# Mutating a helical minibinder against an inhibitor I9 domain

The surface this binder covers is the face of a β-sheet and the loops around it, with aliphatic and aromatic side chains in the middle and charged ones at the rim. It belongs to an inhibitor I9 domain-containing protein from Agaricomycetes, and the sequence used may be just one domain of that protein.

Target sequence: MPNKYIVVFKDDVTQEQIDEYARNVDQNGGQVTNRYTDVLKGFAAQITDTQLQTFQSLQGEGIIDYVGVFWASAFGDLHR

The binder is a helical minibinder of 69 residues.

Starting sequence: MEEIRRRLEEAEDRFDEQLILYRFVMRKIRRKERAGQPPSEKEIRAVEEMIRNLEEYAELIEELRRRLQ

Predicted structure:
């Protein structure tokens, strides 16, 4: 089962570009679960390892500000 | 018991998602404040909503865990 990730795009990336990436996730074995369009631009999604590598390659000088897993609840973060 | 476990997993995932988003927005706000700029009204409302959501998920998680004992 694909891991769940949050993908945040840089502020200058258009919503149309973000929507294209979201469609590609859905079409290639992943599943977008939430979209962020206001203060943050991006989405939450289950993605494959290949999709993760693609998003990771777009960090730094690319269009992605952050990509990270959020299945951390299995590691005890819920003890607060 | 399967439904309670499923609801717990969903609540945990939503909490983790909100926490990551909250941390990212707070980092953005702190960076703006160091540059002499206040957070926007949208950023303030988003943070307040995120805090409220985190509290609600935490309470639900606590209750669901108690029911699994």
């Amino acid at each position: 089962m694909p891991n769940k990730y949050i993908v945040v795009f840089k502020d200058d990336v258009t919503q149309e570009q973000i929507d294209e990436y979201a469609r590609n996730v859905d079409q290639n074995g992943g599943q977008v679960t939430n979209r962020y369009t206001d203060v943050l631009k991006g989405f939450a999604a289950q993605i494959t390892d290949t999709q993760l590598q693609t998003f990771q390659s777009l960090q730094g000088e690319g269009i992605i500000d952050y990509v990270g897993v959020f299945w951390a609840s299995a590691f005890g973060d819920l003890h607060r | 018991m399967e439904e309670i476990r499923r609801r717990l997993e969903e609540a945990e995932d939503r909490f983790d998602e909100q926490l990551i988003l909250y941390r990212f927005v707070m980092r953005k706000i702190r960076r703006k404040e160091r540059a002499g700029q206040p957070p926007s009204e949208k950023e303030i409302r988003a943070v307040e909503e995120m805090i409220r959501n985190l509290e609600e998920y935490a309470e639900l998680i606590e209750e669901l865990r108690r029911r699994l004992q």

All structures and effects on binding described here are computed predictions, not laboratory measurements.

At the start, the binder's first helix lies across the sheet, setting Ile20, Leu21 and Phe24 against a patch that includes target Ile6, Val8, Leu40, Tyr66 and Phe70. Its second helix reaches the loop carrying target Asp38 and Val39. Every mutation is in the binder, and each mutant is made from and compared with the best design so far, called the reference.

## Glu17 to Tyr

Once Glu17 to Tyr is in the sequence, predicted affinity is lower. Glu17, on the first helix, hydrogen-bonds to target Asn34 and Tyr36 and rests against target Ile6 and Phe70. The mutant cannot be placed reliably on the target, so we have no new contacts to inspect, but a rigid ring may be too bulky here. The starting design remains the reference.

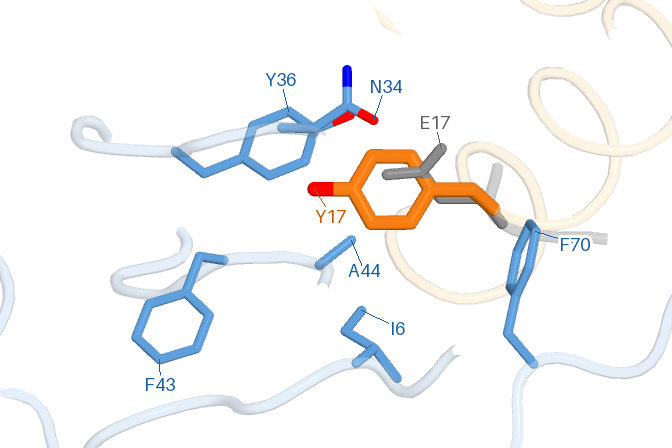
Glu17 to Tyr near target Ile6, Asn34, Tyr36 and Phe70, with the old side chain in gray, the new one in orange and target residues in blue. Each close-up shows one of several predicted models, with close polar atoms joined by dashes; the discussion ignores those that don't recur across predictions.

## Asp16 to Ser and Ile61 to Phe

Let's take Asp16 to Ser together with Ile61 to Phe: the pair is predicted to help binding. Ser16 lies against target Phe70, as the aspartate does, while position 61, on the second helix, makes no lasting target contact in either form. Removing a charge beside an aromatic ring may be useful, but the contacts do not explain the gain or assign it to either mutation. Both are carried forward.

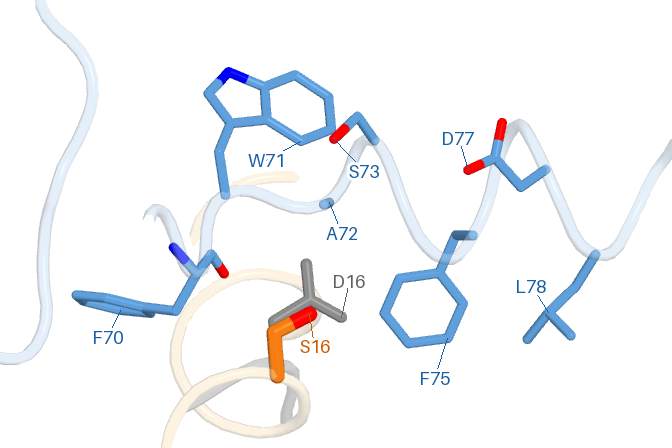
Asp16 to Ser, with target residues including Phe70, Trp71 and Ala72.

## Asp13 to Tyr, Arg14 to Lys and Phe24 to Tyr

For the mutant combining Asp13 to Tyr, Arg14 to Lys and Phe24 to Tyr, the computed verdict is an improved binder. Position 13 trades a salt bridge with target Lys4 for a hydrogen bond to it, and the new ring packs against that lysine and target Phe70. Position 14 stays out of the interface. Tyr24 keeps the phenylalanine's contacts with target Leu40 and Tyr66, reaches target Val8 and hydrogen-bonds to target Asp65.

Elsewhere, binder Arg31 gains a salt bridge with target Asp65, binder Val25 leaves target Val39 and Leu40, and binder Lys28 loses its hydrogen bond to the backbone of target Val39. Both tyrosines plausibly suit places where nonpolar surface meets a charge, although this mutant cannot separate their contributions. All three mutations enter the reference.

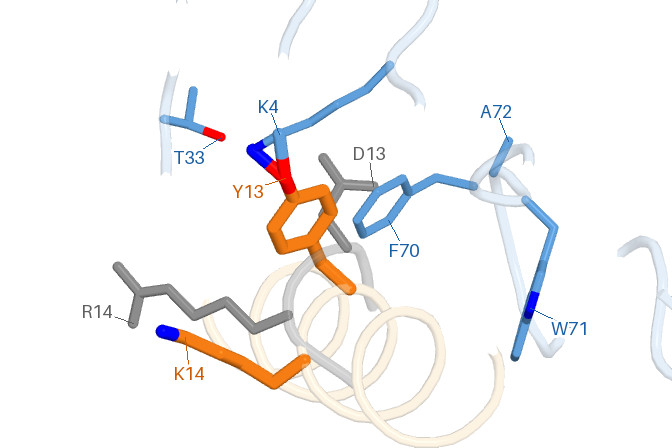
Asp13 to Tyr and Arg14 to Lys, with target Lys4, Thr33, Phe70 and Trp71.

## Lys28 to Tyr

Set against the reference, the Lys28 to Tyr mutant is inferior in predicted binding. Lys28, late in the first helix, forms a salt bridge with Asp11 in a target loop. Tyrosine still touches that aspartate and hydrogen-bonds to it, but a neutral hydroxyl seems a poor substitute for a positive charge. Lys28 stays.

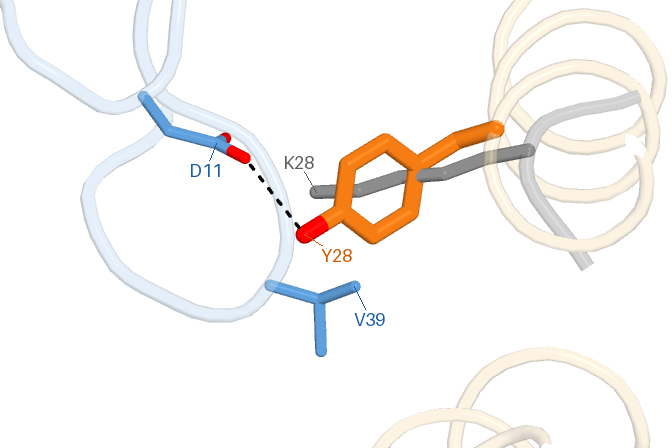
Lys28 to Tyr beside target Asp11 and Val39.

## Glu12 to Arg

Introducing Glu12 to Arg keeps the expected affinity about the same. Glu12 lies against target Ser73 and Ala74 and hydrogen-bonds to the latter's backbone. Arginine touches target Ala72 instead, and binder Tyr13 loses its hydrogen bond to target Lys4. This edge of the interface apparently tolerates a charge reversal, but the mutation is not kept.

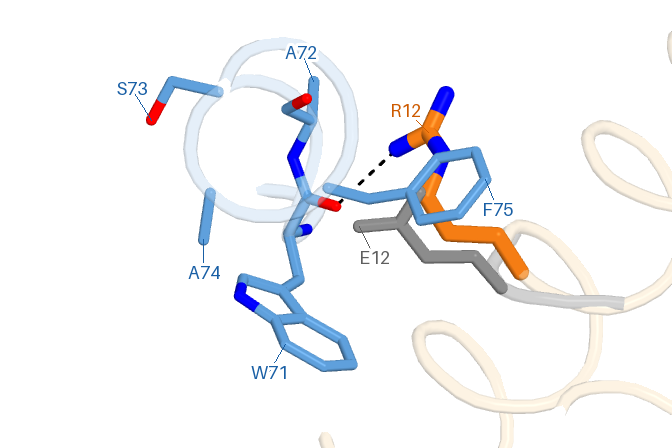
Glu12 to Arg alongside target Ala72, Ser73 and Ala74.

## Tyr24 to Phe

According to the model, returning Tyr24 to Phe decreases binding. The ring still sits against target Val8, Leu40 and Tyr66, but without the hydroxyl it loses its hydrogen bond and packing with target Asp65. Binder Val25 regains target Val39 and Leu40, and binder Arg27 pairs with target Asp65, without making up the difference. Because this reversal isolates one of the three earlier mutations, it suggests that the hydroxyl contributes in its own right. The reference keeps Tyr24.

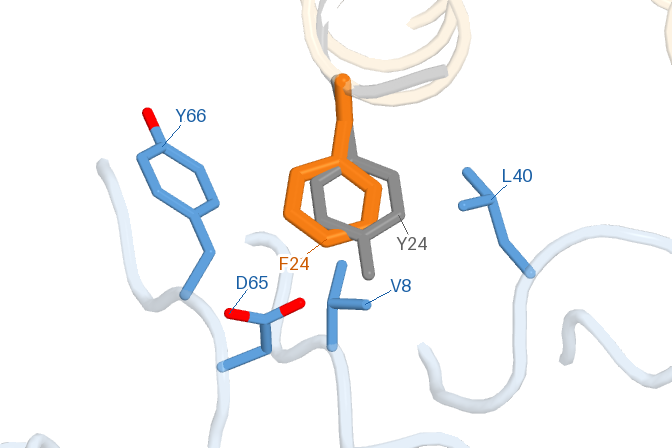
Tyr24 to Phe among target Val8, Leu40, Asp65 and Tyr66.

## Lys28 to Trp and Ala46 to Thr

With Lys28 to Trp and Ala46 to Thr in the sequence, affinity is expected to be far lower. In the reference, Lys28 pairs with target Asp11, and Ala46, on the second helix, touches target Val39. No dependable complex emerges for the mutant. Losing the charge probably hurts, as with tyrosine at 28, though the β-branched threonine may add a cost of its own. Neither mutation is retained.

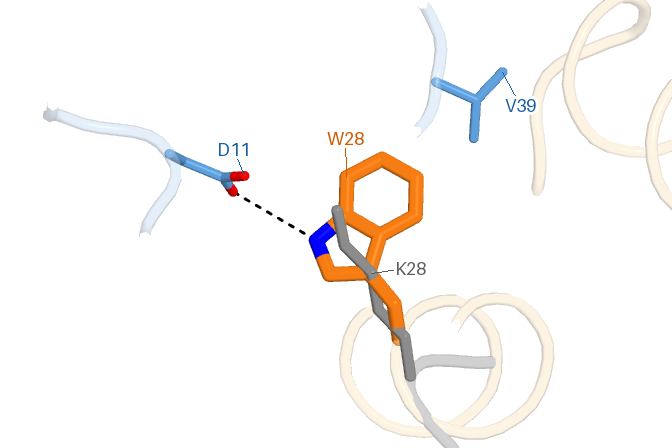
Lys28 to Trp near target Asp11 and Val39.

## Glu17 to Tyr and Arg31 to Leu

Consider Glu17 to Tyr paired with Arg31 to Leu. The combination badly hurts predicted binding and leaves the binder's position uncertain. It removes both the carboxylate that hydrogen-bonds to target Asn34 and Tyr36 and the charge that pairs with target Asp65. Since Tyr17 alone is unfavorable in the starting design, we cannot say how much is due to Leu31. The reference is unchanged.

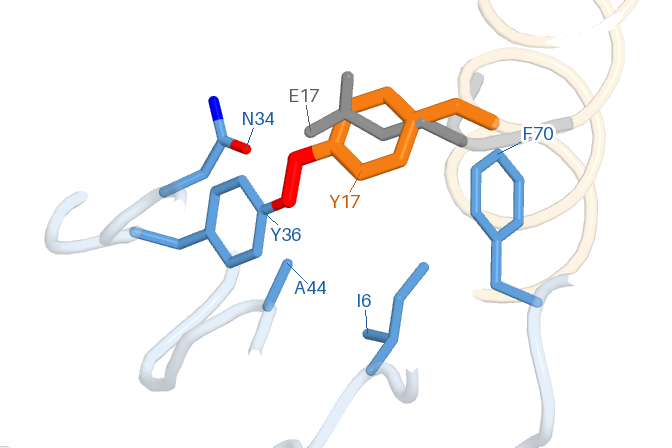
Glu17 to Tyr with target Ile6, Asn34, Tyr36, Ala44 and Phe70.

## Tyr13 to Arg and Lys28 to Ile

For Tyr13 to Arg with Lys28 to Ile, the modelled verdict is a severely impaired binder. Its placement is too doubtful to read contacts from, so we reason from the old ones. Arginine would put a positive charge where Tyr13 lies against target Lys4, and isoleucine cannot form the salt bridge with target Asp11. Either could contribute, and both are dropped.

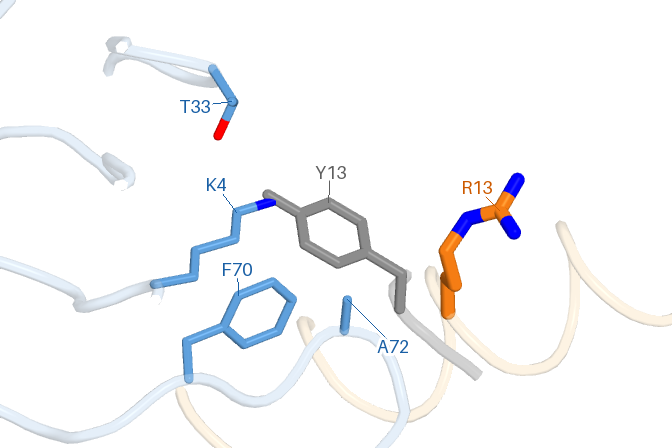
Tyr13 to Arg near target Lys4, Thr33, Phe70 and Ala72.

## Tyr13 to Trp, Ser16 to His and Leu21 to Glu

Compared with the reference, the mutant carrying Tyr13 to Trp, Ser16 to His and Leu21 to Glu is far inferior in computed binding. In the reference, Tyr13 contacts target Lys4 and Phe70, Ser16 hydrogen-bonds to target Trp71, and Leu21 nestles among target Ile6, Tyr36 and Leu40. The mutant has no well-defined binding mode. Burying a carboxylate at 21 is a likely problem, but the larger rings at 13 and 16 could also crowd the interface. None is carried forward.

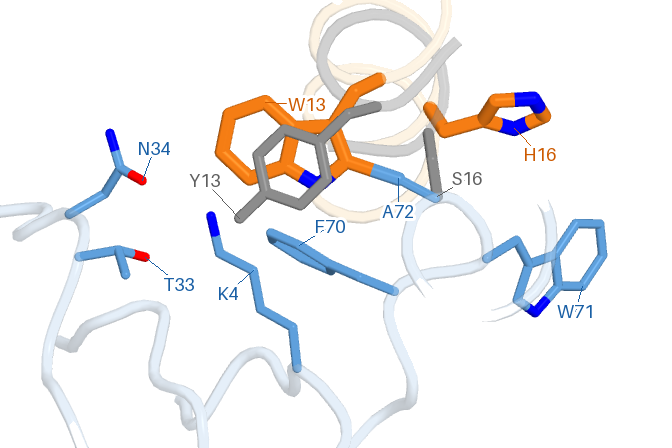
Tyr13 to Trp and Ser16 to His, with target Lys4, Phe70 and Trp71.

## Glu12 to Lys, Tyr13 to His and Ala46 to Glu

Introducing Glu12 to Lys, Tyr13 to His and Ala46 to Glu sharply lowers predicted affinity, and gives no trustworthy arrangement of the two chains. Histidine offers less surface than tyrosine to target Lys4 and Phe70, while Glu46 would bring a charge up to target Val39, next to the acidic target Asp38. Lys12 may disturb the contacts with target Ser73 and Ala74, though the tolerance of arginine there makes it a weaker suspect. The causes cannot be separated, and the reference stands.

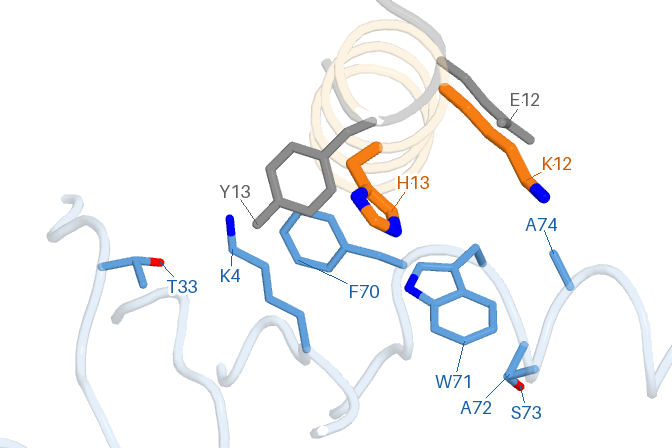
Glu12 to Lys and Tyr13 to His, with target Lys4, Phe70, Ser73 and Ala74.

## Glu17 to Leu

In the model, Glu17 to Leu increases binding. Leucine gives up the hydrogen bonds to target Asn34 and Tyr36 and stays against target Phe70. Around it, binder Glu9 and Tyr13 gain packing with target Trp71 and binder Ser16 with target Phe70, while Tyr13 loses its hydrogen bond to target Lys4.

The glutamate's hydrogen bonds may not repay the cost of stripping water from its charge. Taken with the tyrosine mutants, this suggests a site suited to a medium-sized aliphatic side chain. Leu17 joins the reference.

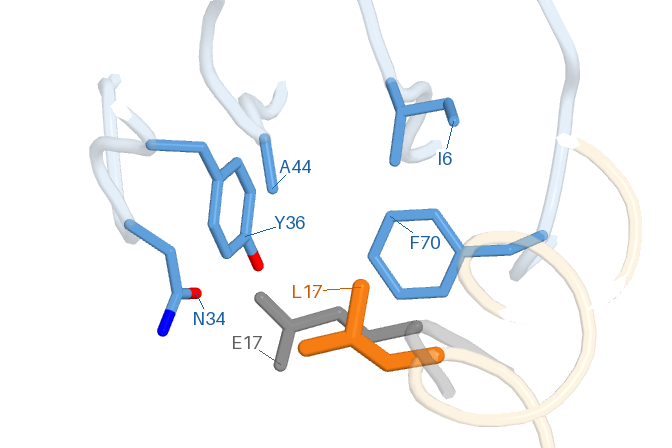
Glu17 to Leu near target Ile6, Asn34, Tyr36 and Phe70.

## Lys28 to Tyr in the Leu17 background

Once Lys28 to Tyr is made in this new reference, predicted affinity is far lower. Here Lys28 both pairs with target Asp11 and hydrogen-bonds to the backbone of target Val39, and the mutant cannot be docked with any certainty. The drop is larger than before, perhaps because the lysine now has more to lose. Lys28 is retained.

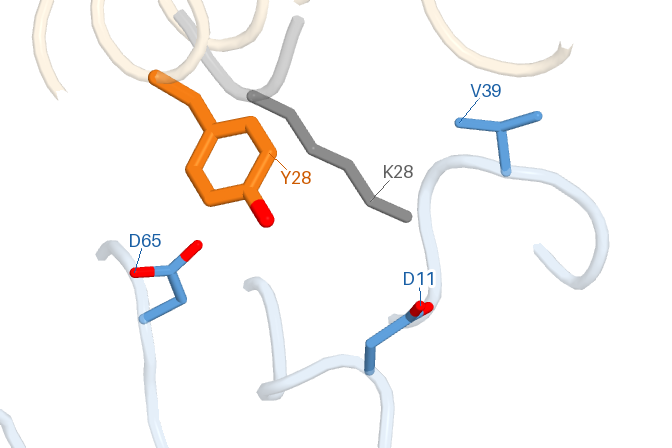
Lys28 to Tyr with target Asp11, Val39 and Asp65.

## Tyr13 to Val and Lys42 to Asn

Now take Tyr13 to Val with Lys42 to Asn, which together hardly change predicted binding. Valine keeps the contacts with target Lys4 and Trp71 but not with target Phe70. On the second helix, the salt bridge to target Asp38 disappears, and Asn42 only grazes that loop. Binder Ser16 also loses its packing with target Trp71, and binder Val25 with target Val39. Unless the effects offset each other, neither the ring at 13 nor this salt bridge appears essential. The reference stays as it is.

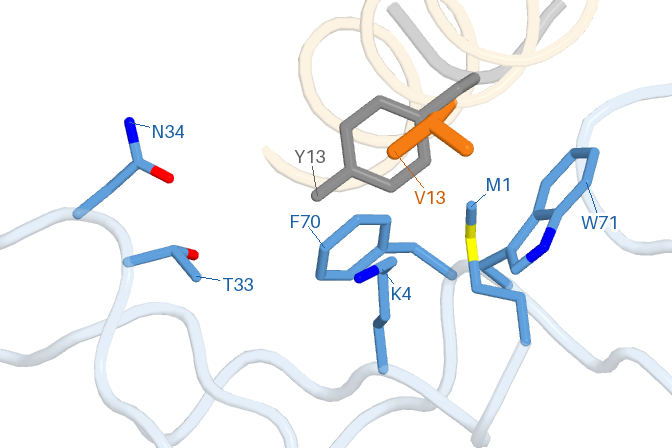
Tyr13 to Val near target Met1, Lys4, Phe70 and Trp71.

## Glu9 to Ile

For Glu9 to Ile, the prediction is an improved binder. Glu9, early in the first helix, touches target Trp71. Isoleucine keeps that contact and also reaches target His79, with which binder Glu12 gains packing and a hydrogen bond. A nonpolar side chain is probably a better partner for these two rings. Ile9 is carried forward.

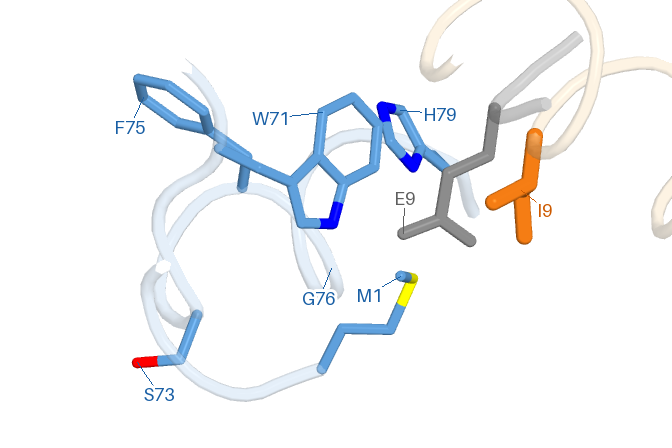
Glu9 to Ile with target Trp71, Phe75 and His79.

## Gln18 to Asn, Leu21 to Val and Ala46 to Phe

Against the reference, the mutant with Gln18 to Asn, Leu21 to Val and Ala46 to Phe is inferior in modelled binding. Position 18 has no persistent target contact either way, and Phe46 touches target Val39 as alanine does. Val21 keeps target Ile6 and Tyr36 but no longer reaches target Leu40. Farther off, binder Glu12 loses target His79 and binder Arg31 loses its salt bridge with target Asp65. An underfilled patch at 21 is a plausible cause, though it is not isolated here. None of the three is kept.

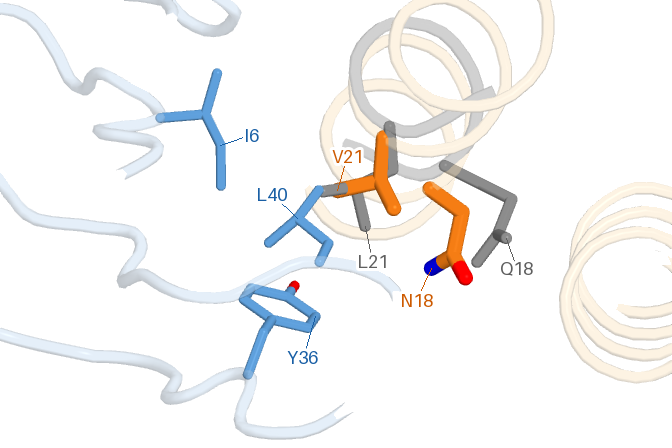
Leu21 to Val and Gln18 to Asn, with target Ile6, Tyr36 and Leu40.

## The final design and what this target wants

The best design is the reference established by Glu9 to Ile, and it is predicted to bind far better than the start. It also carries Asp13 to Tyr, Arg14 to Lys, Asp16 to Ser, Glu17 to Leu, Phe24 to Tyr and Ile61 to Phe.

Final sequence: MEEIRRRLIEAEYKFSLQLILYRYVMRKIRRKERAGQPPSEKEIRAVEEMIRNLEEYAELFEELRRRLQ

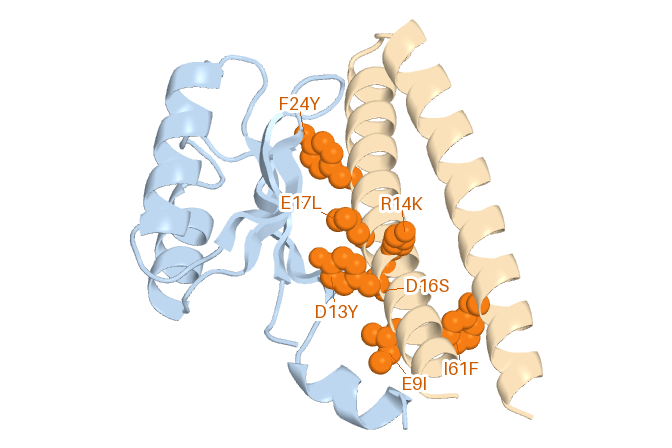
The final complex, with the target in pale blue, the binder in pale orange and side chains that differ from the start as orange spheres.

The predictions favor a nonpolar stripe along the binder's first helix. Ile9 meets target Trp71 and His79, Leu17 meets target Phe70, and Ile20 and Leu21 cover the middle of the sheet around target Ile6, although Ile20 is never varied. Uncharged residues fill out the stripe, with tyrosine or apparently valine at 13 and a small serine at 16.

Toward the target's acidic rim, the favored side chains turn polar. Binder Tyr24 combines ring packing with a hydrogen bond to target Asp65, and binder Lys28 supplies a positive charge for target Asp11. Binder Arg31 also pairs with target Asp65, though its separate value is untested. On the second helix, Ala46 rests on target Val39, and the Lys42 salt bridge looks dispensable.

The clearest things the predictions disfavor are tyrosine at binder position 17, loss of the hydroxyl at 24 and a bulky neutral residue at 28. Arginine, histidine or tryptophan at 13, histidine at 16, a charged or shorter residue at 21 and larger residues at 46 also call for caution, though the evidence against them comes only from combined mutations.